# Side-chain swaps in a minibinder against methyltransferase YdaC

The target is methyltransferase YdaC from Bacillaceae.

Target sequence: MLGKFVGKVMATENKTLNEWTIEQLKVRQGDHILEVGYGPGYSMEYLVNHYQNIQIDGIDISKAMKDEATRRLKTQVEKGQVRLVISDISEADLRRNSYQRVLAVNTYTLWQDKQASLENIYRALQPGGKIAITMQPRQEDARLHKTKQFGRQIRTNMRMSGFRQIKIRYKEISPAQVVCVTATKPK

Starting minibinder sequence: MKMTFEELVKEAKEEMEDEAKEGDLLPLIQYFFDMVLFMKYGRLGEFSEEDIEKFAEIFIDFVKEKLG

A model of the two together, with the target as the first chain:
């Protein structure tokens, strides 16, 4: 768990990352959406405020994050629009061909088994469904170099799992360049 | 539905163009090896050794054109 100061900084910049990721994912009205690593629920809050008739499932390993996201999205959780689960994405029991969109923001490096995680996501996506993975590396390292390495690694792993139409995009968001990789499950 | 070799080449050419923008050879070499691994072991990658050899020729030609 991040310290309170680091958590505050990450929460603020996660809003910008979340909005950009959702834009790249091209979410539509009525989509069934999975967020992997939903954290305090900022992406879900943005989604419910900007899109009609969406359903959102969230997976995070942290009980503290589930508690915080539940408070943030109390109404949506109570009415069944948002469903929050504590689980590891590599082992989560996801219904096949269920989601139109999947997103993950700043959680990819925490996945213990990236191949198993992407394979599980692939099975859970509908044919033609889309995934977006966004990463901002820590600022002190060779951050531009590391951001591009993340983009290439994510693309390779997505391709290995069967995804197509893989696109890598970058954005300059303080303190470091951010990468978003999008891809499509074949129809 | 299996990815055809033609589809793979089309996607690879677009990605190689992106990798070549900075003029560095190393990212292109890394890209080549990643694609060979995909062709051998990827979920949709049931490509023959002949296909892999053809891809290598396409990659070499691309490098010559862009960085030669």
């Amino acid at each position: 768990m991040l310290g309170k100061f680091v958590g505050k900084v990450m929460a603020t910049e996660n809003k910008t990352l979340n909005e950009w990721t959702i834009e790249q994912l091209k979410v539509r009205q009525g989509d069934h959406i999975l967020e992997v690593g939903y954290g305090p629920g900022y992406s879900m809050e943005y989604l419910v405020n900007h899109y009609q008739n969406i359903q959102i499932d969230g997976i995070d390993i942290s009980k503290a994050m589930k508690d915080e996201a539940t408070r943030r999205l109390k109404t949506q959780v109570e009415k069944g629009q948002v469903r929050l689960v504590i689980s590891d994405i590599s082992e989560a029991d996801l219904r096949r061909n269920s989601y139109q969109r999947v997103l993950a923001v700043n959680t990819y490096t925490l996945w213990q088994d990236k191949q198993a995680s992407l394979e599980n996501i692939y099975r859970a996506l509908q044919p033609g469904g889309k995934i977006a993975i966004t990463m901002q590396p820590r600022q002190e390292d060779a951050r531009l170099h590391k951001t591009k390495q993340f983009g290439r690694q994510i693309r390779t792993n997505m391709r290995m799992s069967g995804f197509r139409q893989i696109k890598i995009r970058y954005k300059e968001i303080s303190p470091a360049q951010v990468v978003c990789v999008t891809a499509t499950k074949p129809k | 539905m299996k990815m055809t070799f033609e589809e793979l080449v089309k996607e690879a050419k677009e990605e190689m163009e992106d990798e070549a923008k900075e003029g560095d050879l190393l990212p292109l070499i890394q890209y080549f090896f990643d694609m060979v691994l995909f062709m051998k072991y990827g979920r949709l990658g049931e490509f023959s050794e002949e296909d892999i050899e053809k891809f290598a020729e396409i990659f070499i030609d691309f490098v010559k054109e862009k960085l030669g």

All structures and effects on binding described here are computed predictions, and none has been tested by experiment.

## Binder helices 1 and 2

The first variant, K13I in binder helix 1, ranks lower than the starting design, which remains the incumbent. K13 has no persistent contact with the target, and the variant cannot be placed on the target reliably, so the contacts do not explain the result.

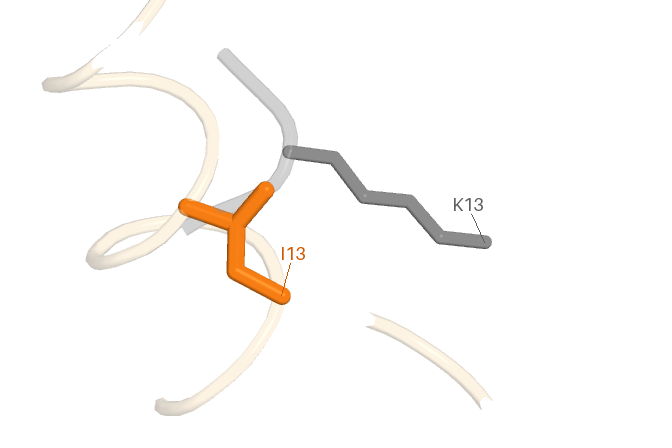
The binder swap K13I, with the old side chain in gray and the new one in orange; target residues, blue in the close-ups, are too distant to be drawn here. Here and below, any dashes link polar atoms that lie close in one sampled model; the description keeps to bonds found in a majority of the models.

Y41N, in helix 2, is strongly disfavored by the calculation. Binder Y41 only grazes target M160, and with asparagine in its place the model finds no dependable binding arrangement. So marginal a contact seems insufficient to account for the loss. The aromatic ring may instead support the binder's own structure, and asparagine is both smaller and generally less suited to a helix.

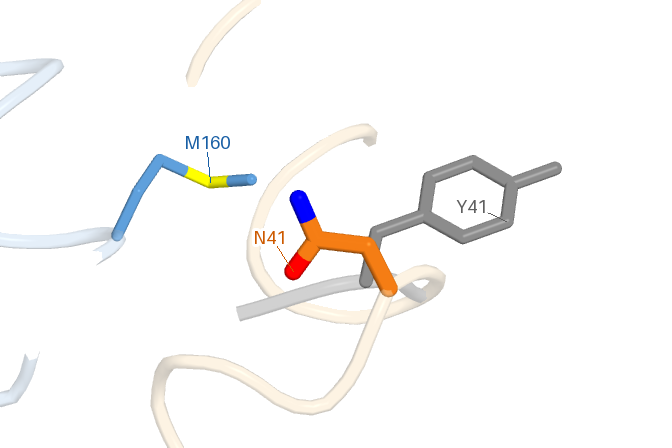
Y41N beside target M160, with the variant superimposed on the earlier design's pose.

With E19Y in helix 1, the design ranks far below the incumbent. Binder E19 lies against target R152 and forms salt bridges with both R152 and R155, whereas the variant's placement is too uncertain to assign contacts to Y19. Tyrosine is bulky and neutral, so the likely cost is the loss of a negative charge between neighboring arginines.

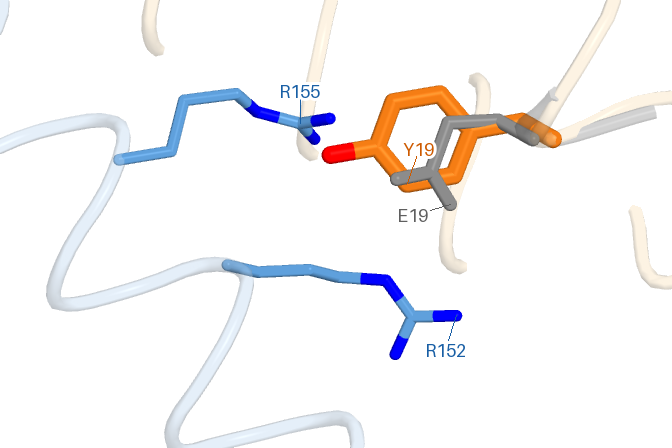
E19Y with target R152 and R155, the variant overlaid on the pose of the earlier design.

The charge reversal E11K, also in helix 1, is predicted to destabilize the complex severely. Binder E11 rests against target R164 and forms a salt bridge with it, while the lysine variant has no well-defined position on the target. A positive side chain facing an arginine plausibly turns attraction into repulsion. The starting design is still the incumbent.

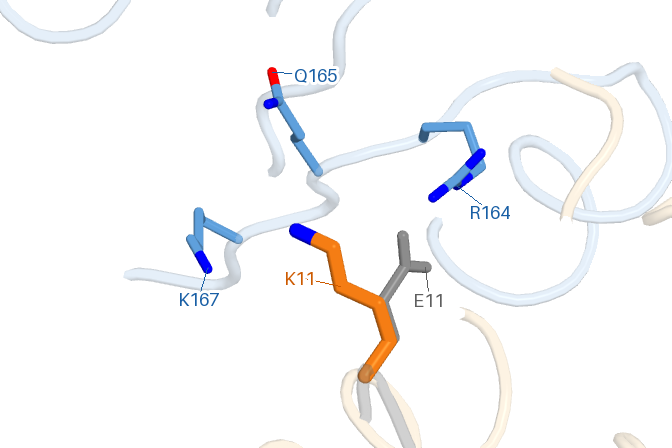
E11K near target R164, Q165 and K167, with the variant aligned to the earlier design's pose.

## Helix 2 and the loop that follows it

L44E, in the loop after helix 2, ranks higher and becomes the incumbent. Binder L44 sits against target G162, but E44 makes no lasting contact with the target, and the adjacent binder residue R43 loses its hydrogen bond to the backbone of target S161. No new contact explains the gain. One possibility is that glutamate suits an exposed loop better than leucine does, while adding negative charge near a largely basic target surface.

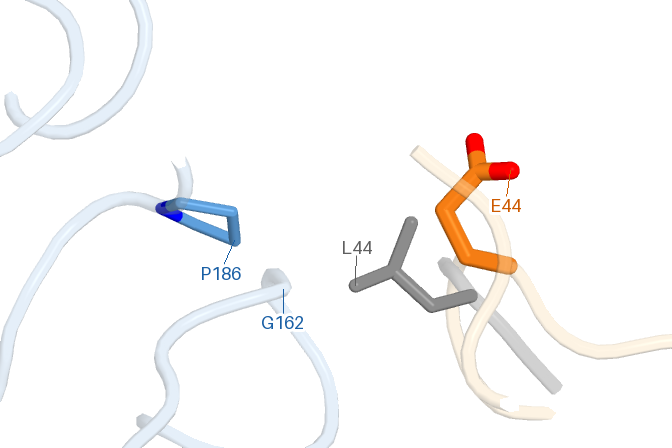
The loop swap L44E, shown with target G162 and P186.

Adding P27I and R43K together is predicted to stabilize the complex further, and both are carried forward with L44E. In helix 2, I27 leans on target R152 just as the proline does. In the loop, R43 contacts target Y122, S161 and G162 and shares a backbone-to-backbone hydrogen bond with M160. K43 preserves that bond and, in this model, the contact with S161.

Isoleucine restores a backbone amide hydrogen that proline lacks and offers a nonpolar surface to the aliphatic part of the arginine. Lysine keeps the positive charge at position 43 with a smaller end group. Either change could help, and their contributions cannot be separated.

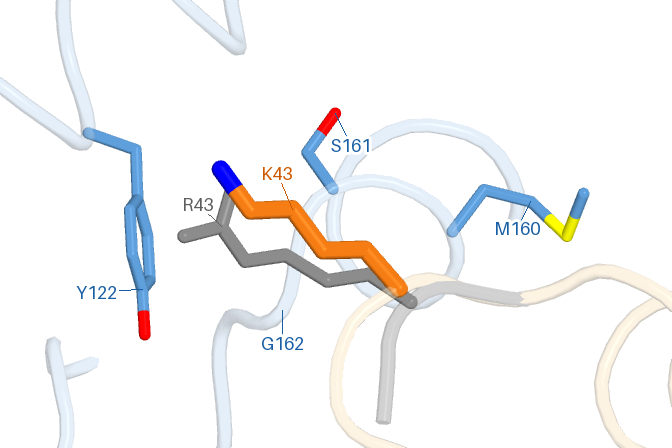
R43K among target residues Y122, M160, S161 and G162.

## Helix 1 and the target's arginines

On this new incumbent, E19Y is again strongly disfavored. This time the contacts can be read: Y19 stays against target R152 and hydrogen-bonds to R155, but the glutamate's salt bridges to those residues are gone. The surrounding binder residues rearrange. D18 pairs with target R155, E22 moves its salt bridge from target K148 to R152, and Y31 loses contact with target R155.

Nearby acids thus take over the arginines without rescuing the design. This suggests that the location of the carboxylate matters, and that recruiting a substitute disturbs other useful contacts.

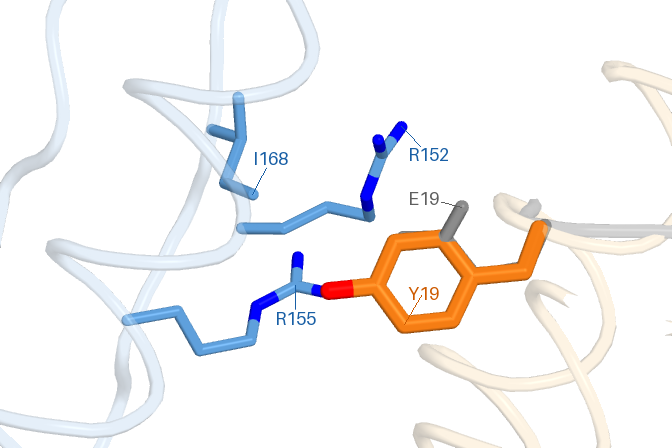
E19Y alongside target R152, R155 and I168.

The variant combining E19A and K43P ranks far lower than the incumbent. Alanine at position 19 no longer engages target R152 or R155. Binder E22 again leaves its salt bridge with target K148 for R152, and binder Y31 again separates from target R155. In the loop, P43 touches target M160 and G162 but lacks the backbone hydrogen bond that K43 makes with M160, consistent with proline's missing amide hydrogen and restricted geometry.

The resemblance to E19Y makes the loss of the glutamate a likely contributor. Both swaps remove polar interactions, however, so the penalty cannot be assigned to either alone.

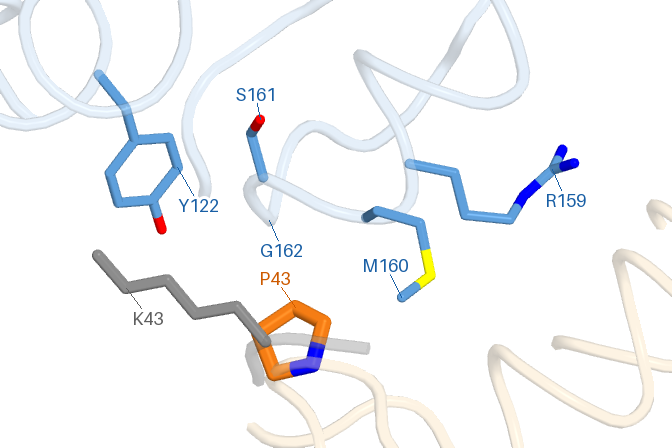
K43P with target Y122, R159, M160, S161 and G162.

E15W is predicted to destabilize the complex greatly. In the incumbent, binder E15 runs along target R155 and forms a salt bridge with R159; with tryptophan, no trustworthy bound arrangement emerges. Position 15 lies about one helical turn from E19 and faces the same row of arginines. The lost charge, the bulk of the indole ring, or both may be responsible.

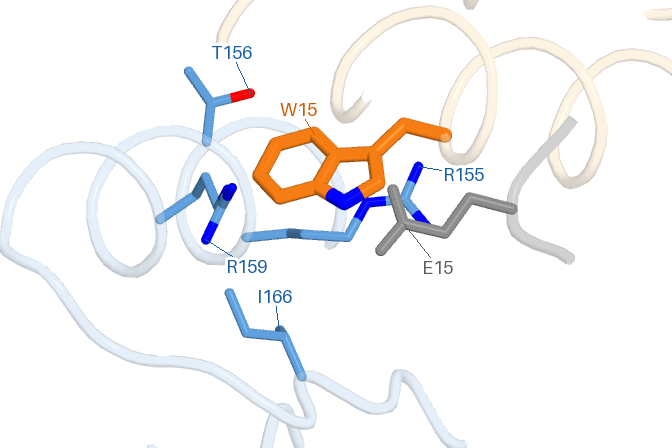
E15W and the surrounding target residues R155, T156, R159 and I166.

The calculation favors E11D, which joins P27I, R43K and L44E in the incumbent. Binder E11 forms a salt bridge with target R164, whereas aspartate, shorter by one methylene group, has no sustained target contact. That bridge is apparently dispensable, although its loss does not explain the improvement.

Taken with E11K, the result suggests that the sign of the charge matters more here than direct pairing. Aspartate keeps the region acidic, and binder E7 still supplies a salt bridge to target R164.

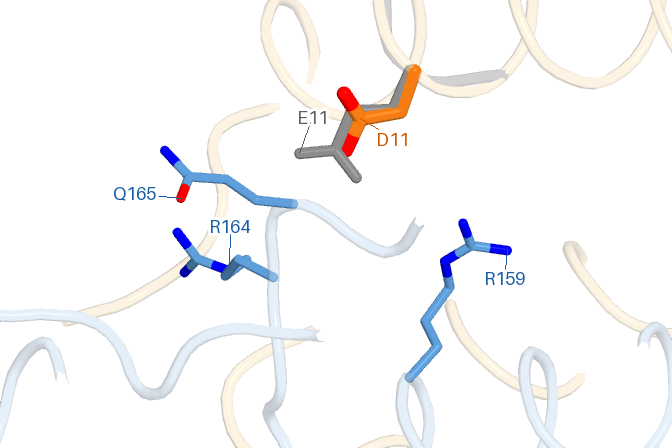
E11D near target R159, R164 and Q165.

## The surface around target M160 and R164

L37D, in helix 2, leaves the ranking essentially unchanged and is not retained. Leucine and aspartate both make only glancing contact with target M160. Tolerance of so large a change in chemistry suggests that binder position 37 contributes little to the modeled interface.

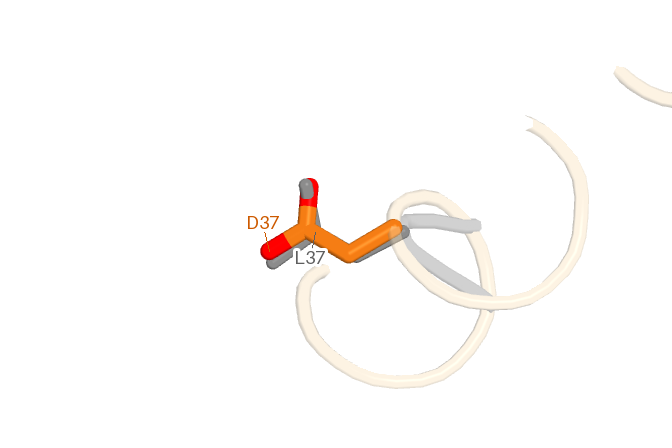
The swap L37D, with no target residue near enough to be drawn.

Y41N, repeated on the current incumbent, ranks lower. The penalty is less severe than on the starting design, and the model now shows N41 brushing target M160 much as Y41 does. Because the contact hardly changes, it does not account for the decline. The preference for tyrosine in both backgrounds fits a role in supporting binder helix 2, though that remains an inference.

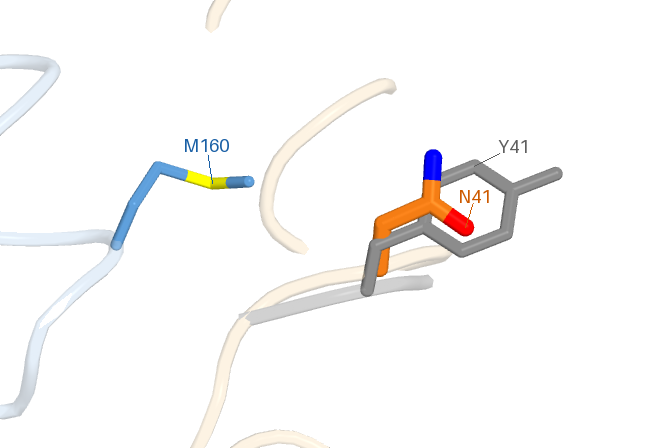
Y41N shown next to target M160.

Together, M1E at the binder's N terminus and K40R in helix 2 are heavily disfavored by the calculation. Residue 1 hydrogen-bonds through its backbone to target R164 with either side chain, and neither K40 nor R40 holds a contact with the target. Elsewhere, binder E44 comes to rest against target G162.

These small differences leave the large penalty unexplained, and neither swap is tested alone. The variant does caution against treating net charge as a sufficient guide, since it makes the binder more negative and still ranks far lower.

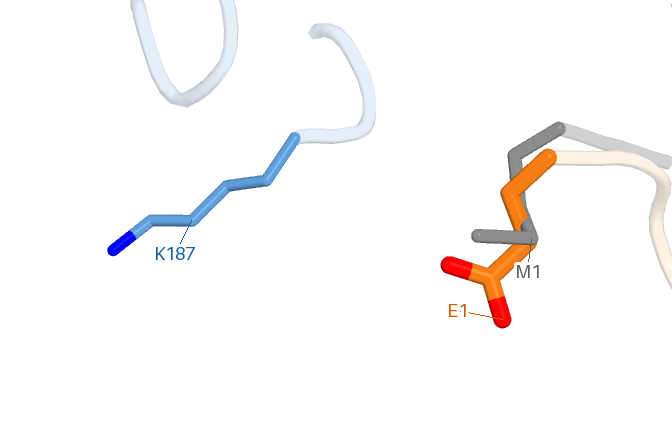
The swap M1E, shown with target K187.

K43E, in the loop, is predicted to destabilize the complex. In the model of the current incumbent, binder K43 fits against target Y122, S161 and G162 and maintains its backbone hydrogen bond with M160. E43 merely skims target M160, S161 and G162, and the hydrogen bond is absent.

The long, flexible side chain of lysine, like that of arginine, probably helps seat the loop so that the backbones can pair. Glutamate is shorter and oppositely charged, and the swap does not distinguish those effects. An acid is therefore favored at binder position 44 but disfavored immediately beside it.

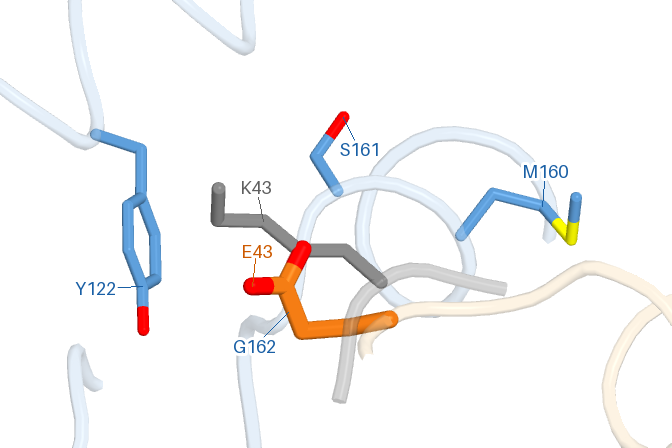
K43E with target Y122, M160, S161 and G162.

A variant carrying D18E in helix 1 and L37D in helix 2 ranks about level with the incumbent, and neither swap is kept. Binder residue 18 has no regular target partner as either acid, and residue 37 remains at the fringe of target M160. Since L37D alone is also neutral, lengthening the side chain at position 18 appears to have little effect.

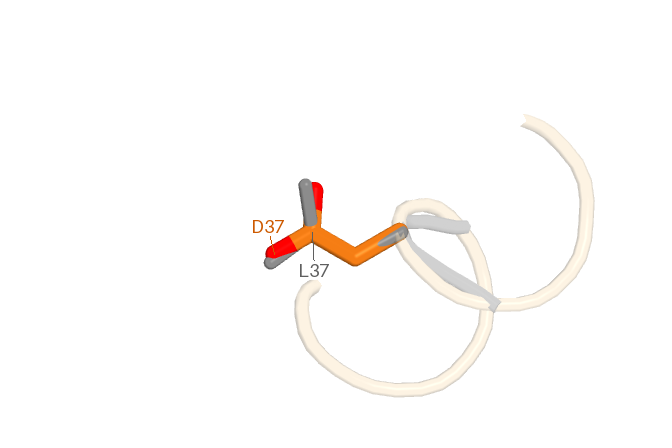
L37D in the variant that also carries D18E, with no target residue within drawing distance.

## Binder helices 3 and 2

E49K, in helix 3, is neither favored nor disfavored, so the incumbent stands. Neither side chain engages the target in a sustained way. The same charge reversal carries a large penalty at binder position 11, which suggests that its cost depends on whether the residue faces the target's basic groups.

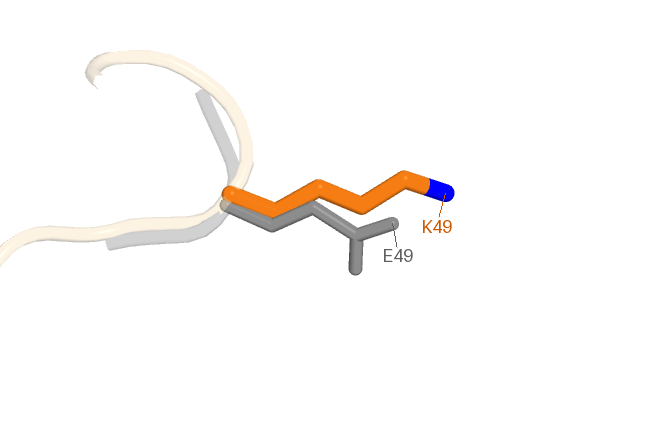
The swap E49K, with no target residue close enough to appear.

With L67F, near the end of helix 3, the ranking is again about the same, and leucine is retained. Neither residue forms a stable contact with the target. Exchanging one hydrophobic side chain for a larger, aromatic one seems to be tolerated here without benefit.

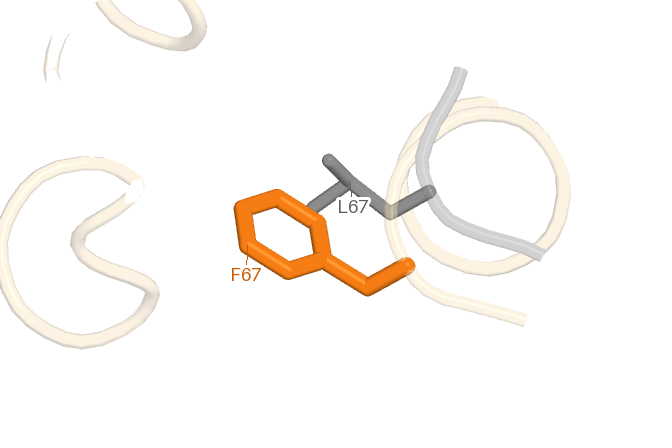
L67F, shown without target residues because none lies nearby.

F32Y, in helix 2, has no appreciable effect on the predicted stability of the complex and is not adopted. Although the neighboring binder residue Y31 contacts target R155, position 32 has no consistent partner with either ring. Successive residues in a helix point about 100 degrees apart, so the added hydroxyl probably faces away from the binding surface.

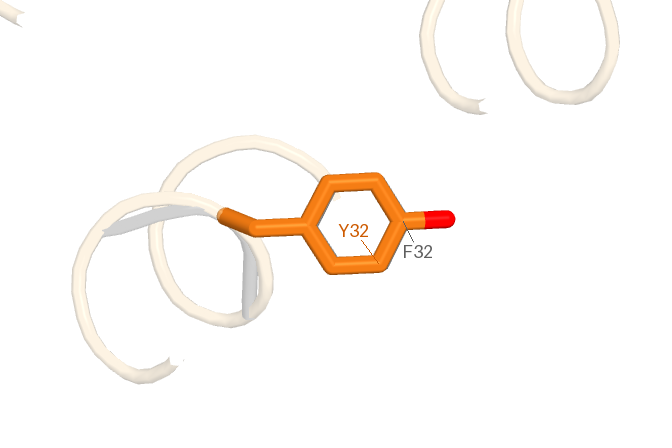
The swap F32Y, with no target residue in drawing range.

## The interface as a whole

The best design overall carries E11D, P27I, R43K and L44E. It ranks far higher than the starting design, and its interface is predicted with confidence.

Final minibinder sequence: MKMTFEELVKDAKEEMEDEAKEGDLLILIQYFFDMVLFMKYGKEGEFSEEDIEKFAEIFIDFVKEKLG

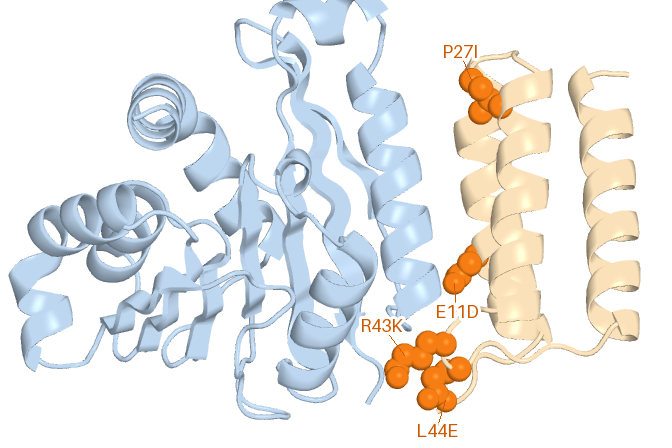
The whole final complex, with the target in pale blue, the binder in pale orange and the side chains changed by E11D, P27I, R43K and L44E as orange spheres.

The predictions favor a binder that presents an acidic helix to the basic surface of YdaC. Along binder helix 1, E7 pairs with target R164, E14 with K167, E15 with R159, E19 with R152 and R155, and E22 with K148. The case for glutamate is strongest at positions 15 and 19, where every variant that replaces it ranks far lower. At position 11, aspartate is preferred even without a direct salt bridge.

Helix 2 supplies mostly nonpolar contacts to the same region: binder I27 meets target R152, Y31 meets R155, M35 meets R159, and F38 meets R159 and M160, while D34 hydrogen-bonds to T156. The target's arginines thus receive both complementary charge and hydrophobic packing. At the N terminus, binder M3 and the backbone of M1 engage target R164. Apart from positions 1 and 27, these helix 2 and N-terminal sites are never varied, so their roles rest on the modeled structure alone, as do those of E7, E14 and E22.

In the binder loop, the calculation favors a long, basic side chain at position 43, lying against target Y122, S161 and G162 with its backbone bonded to M160. Lysine there is favored jointly with I27, and glutamate is preferred to leucine at position 44. Binder Y41 is worth keeping despite its minimal contact, whereas the swaps tried at 18, 32, 37, 49 and 67 make little difference. The predictions argue against a positive charge at 11, bulky neutral residues at 15 or 19, asparagine at 41 and glutamate at 43, as well as the combinations of E19A with K43P and of M1E with K40R.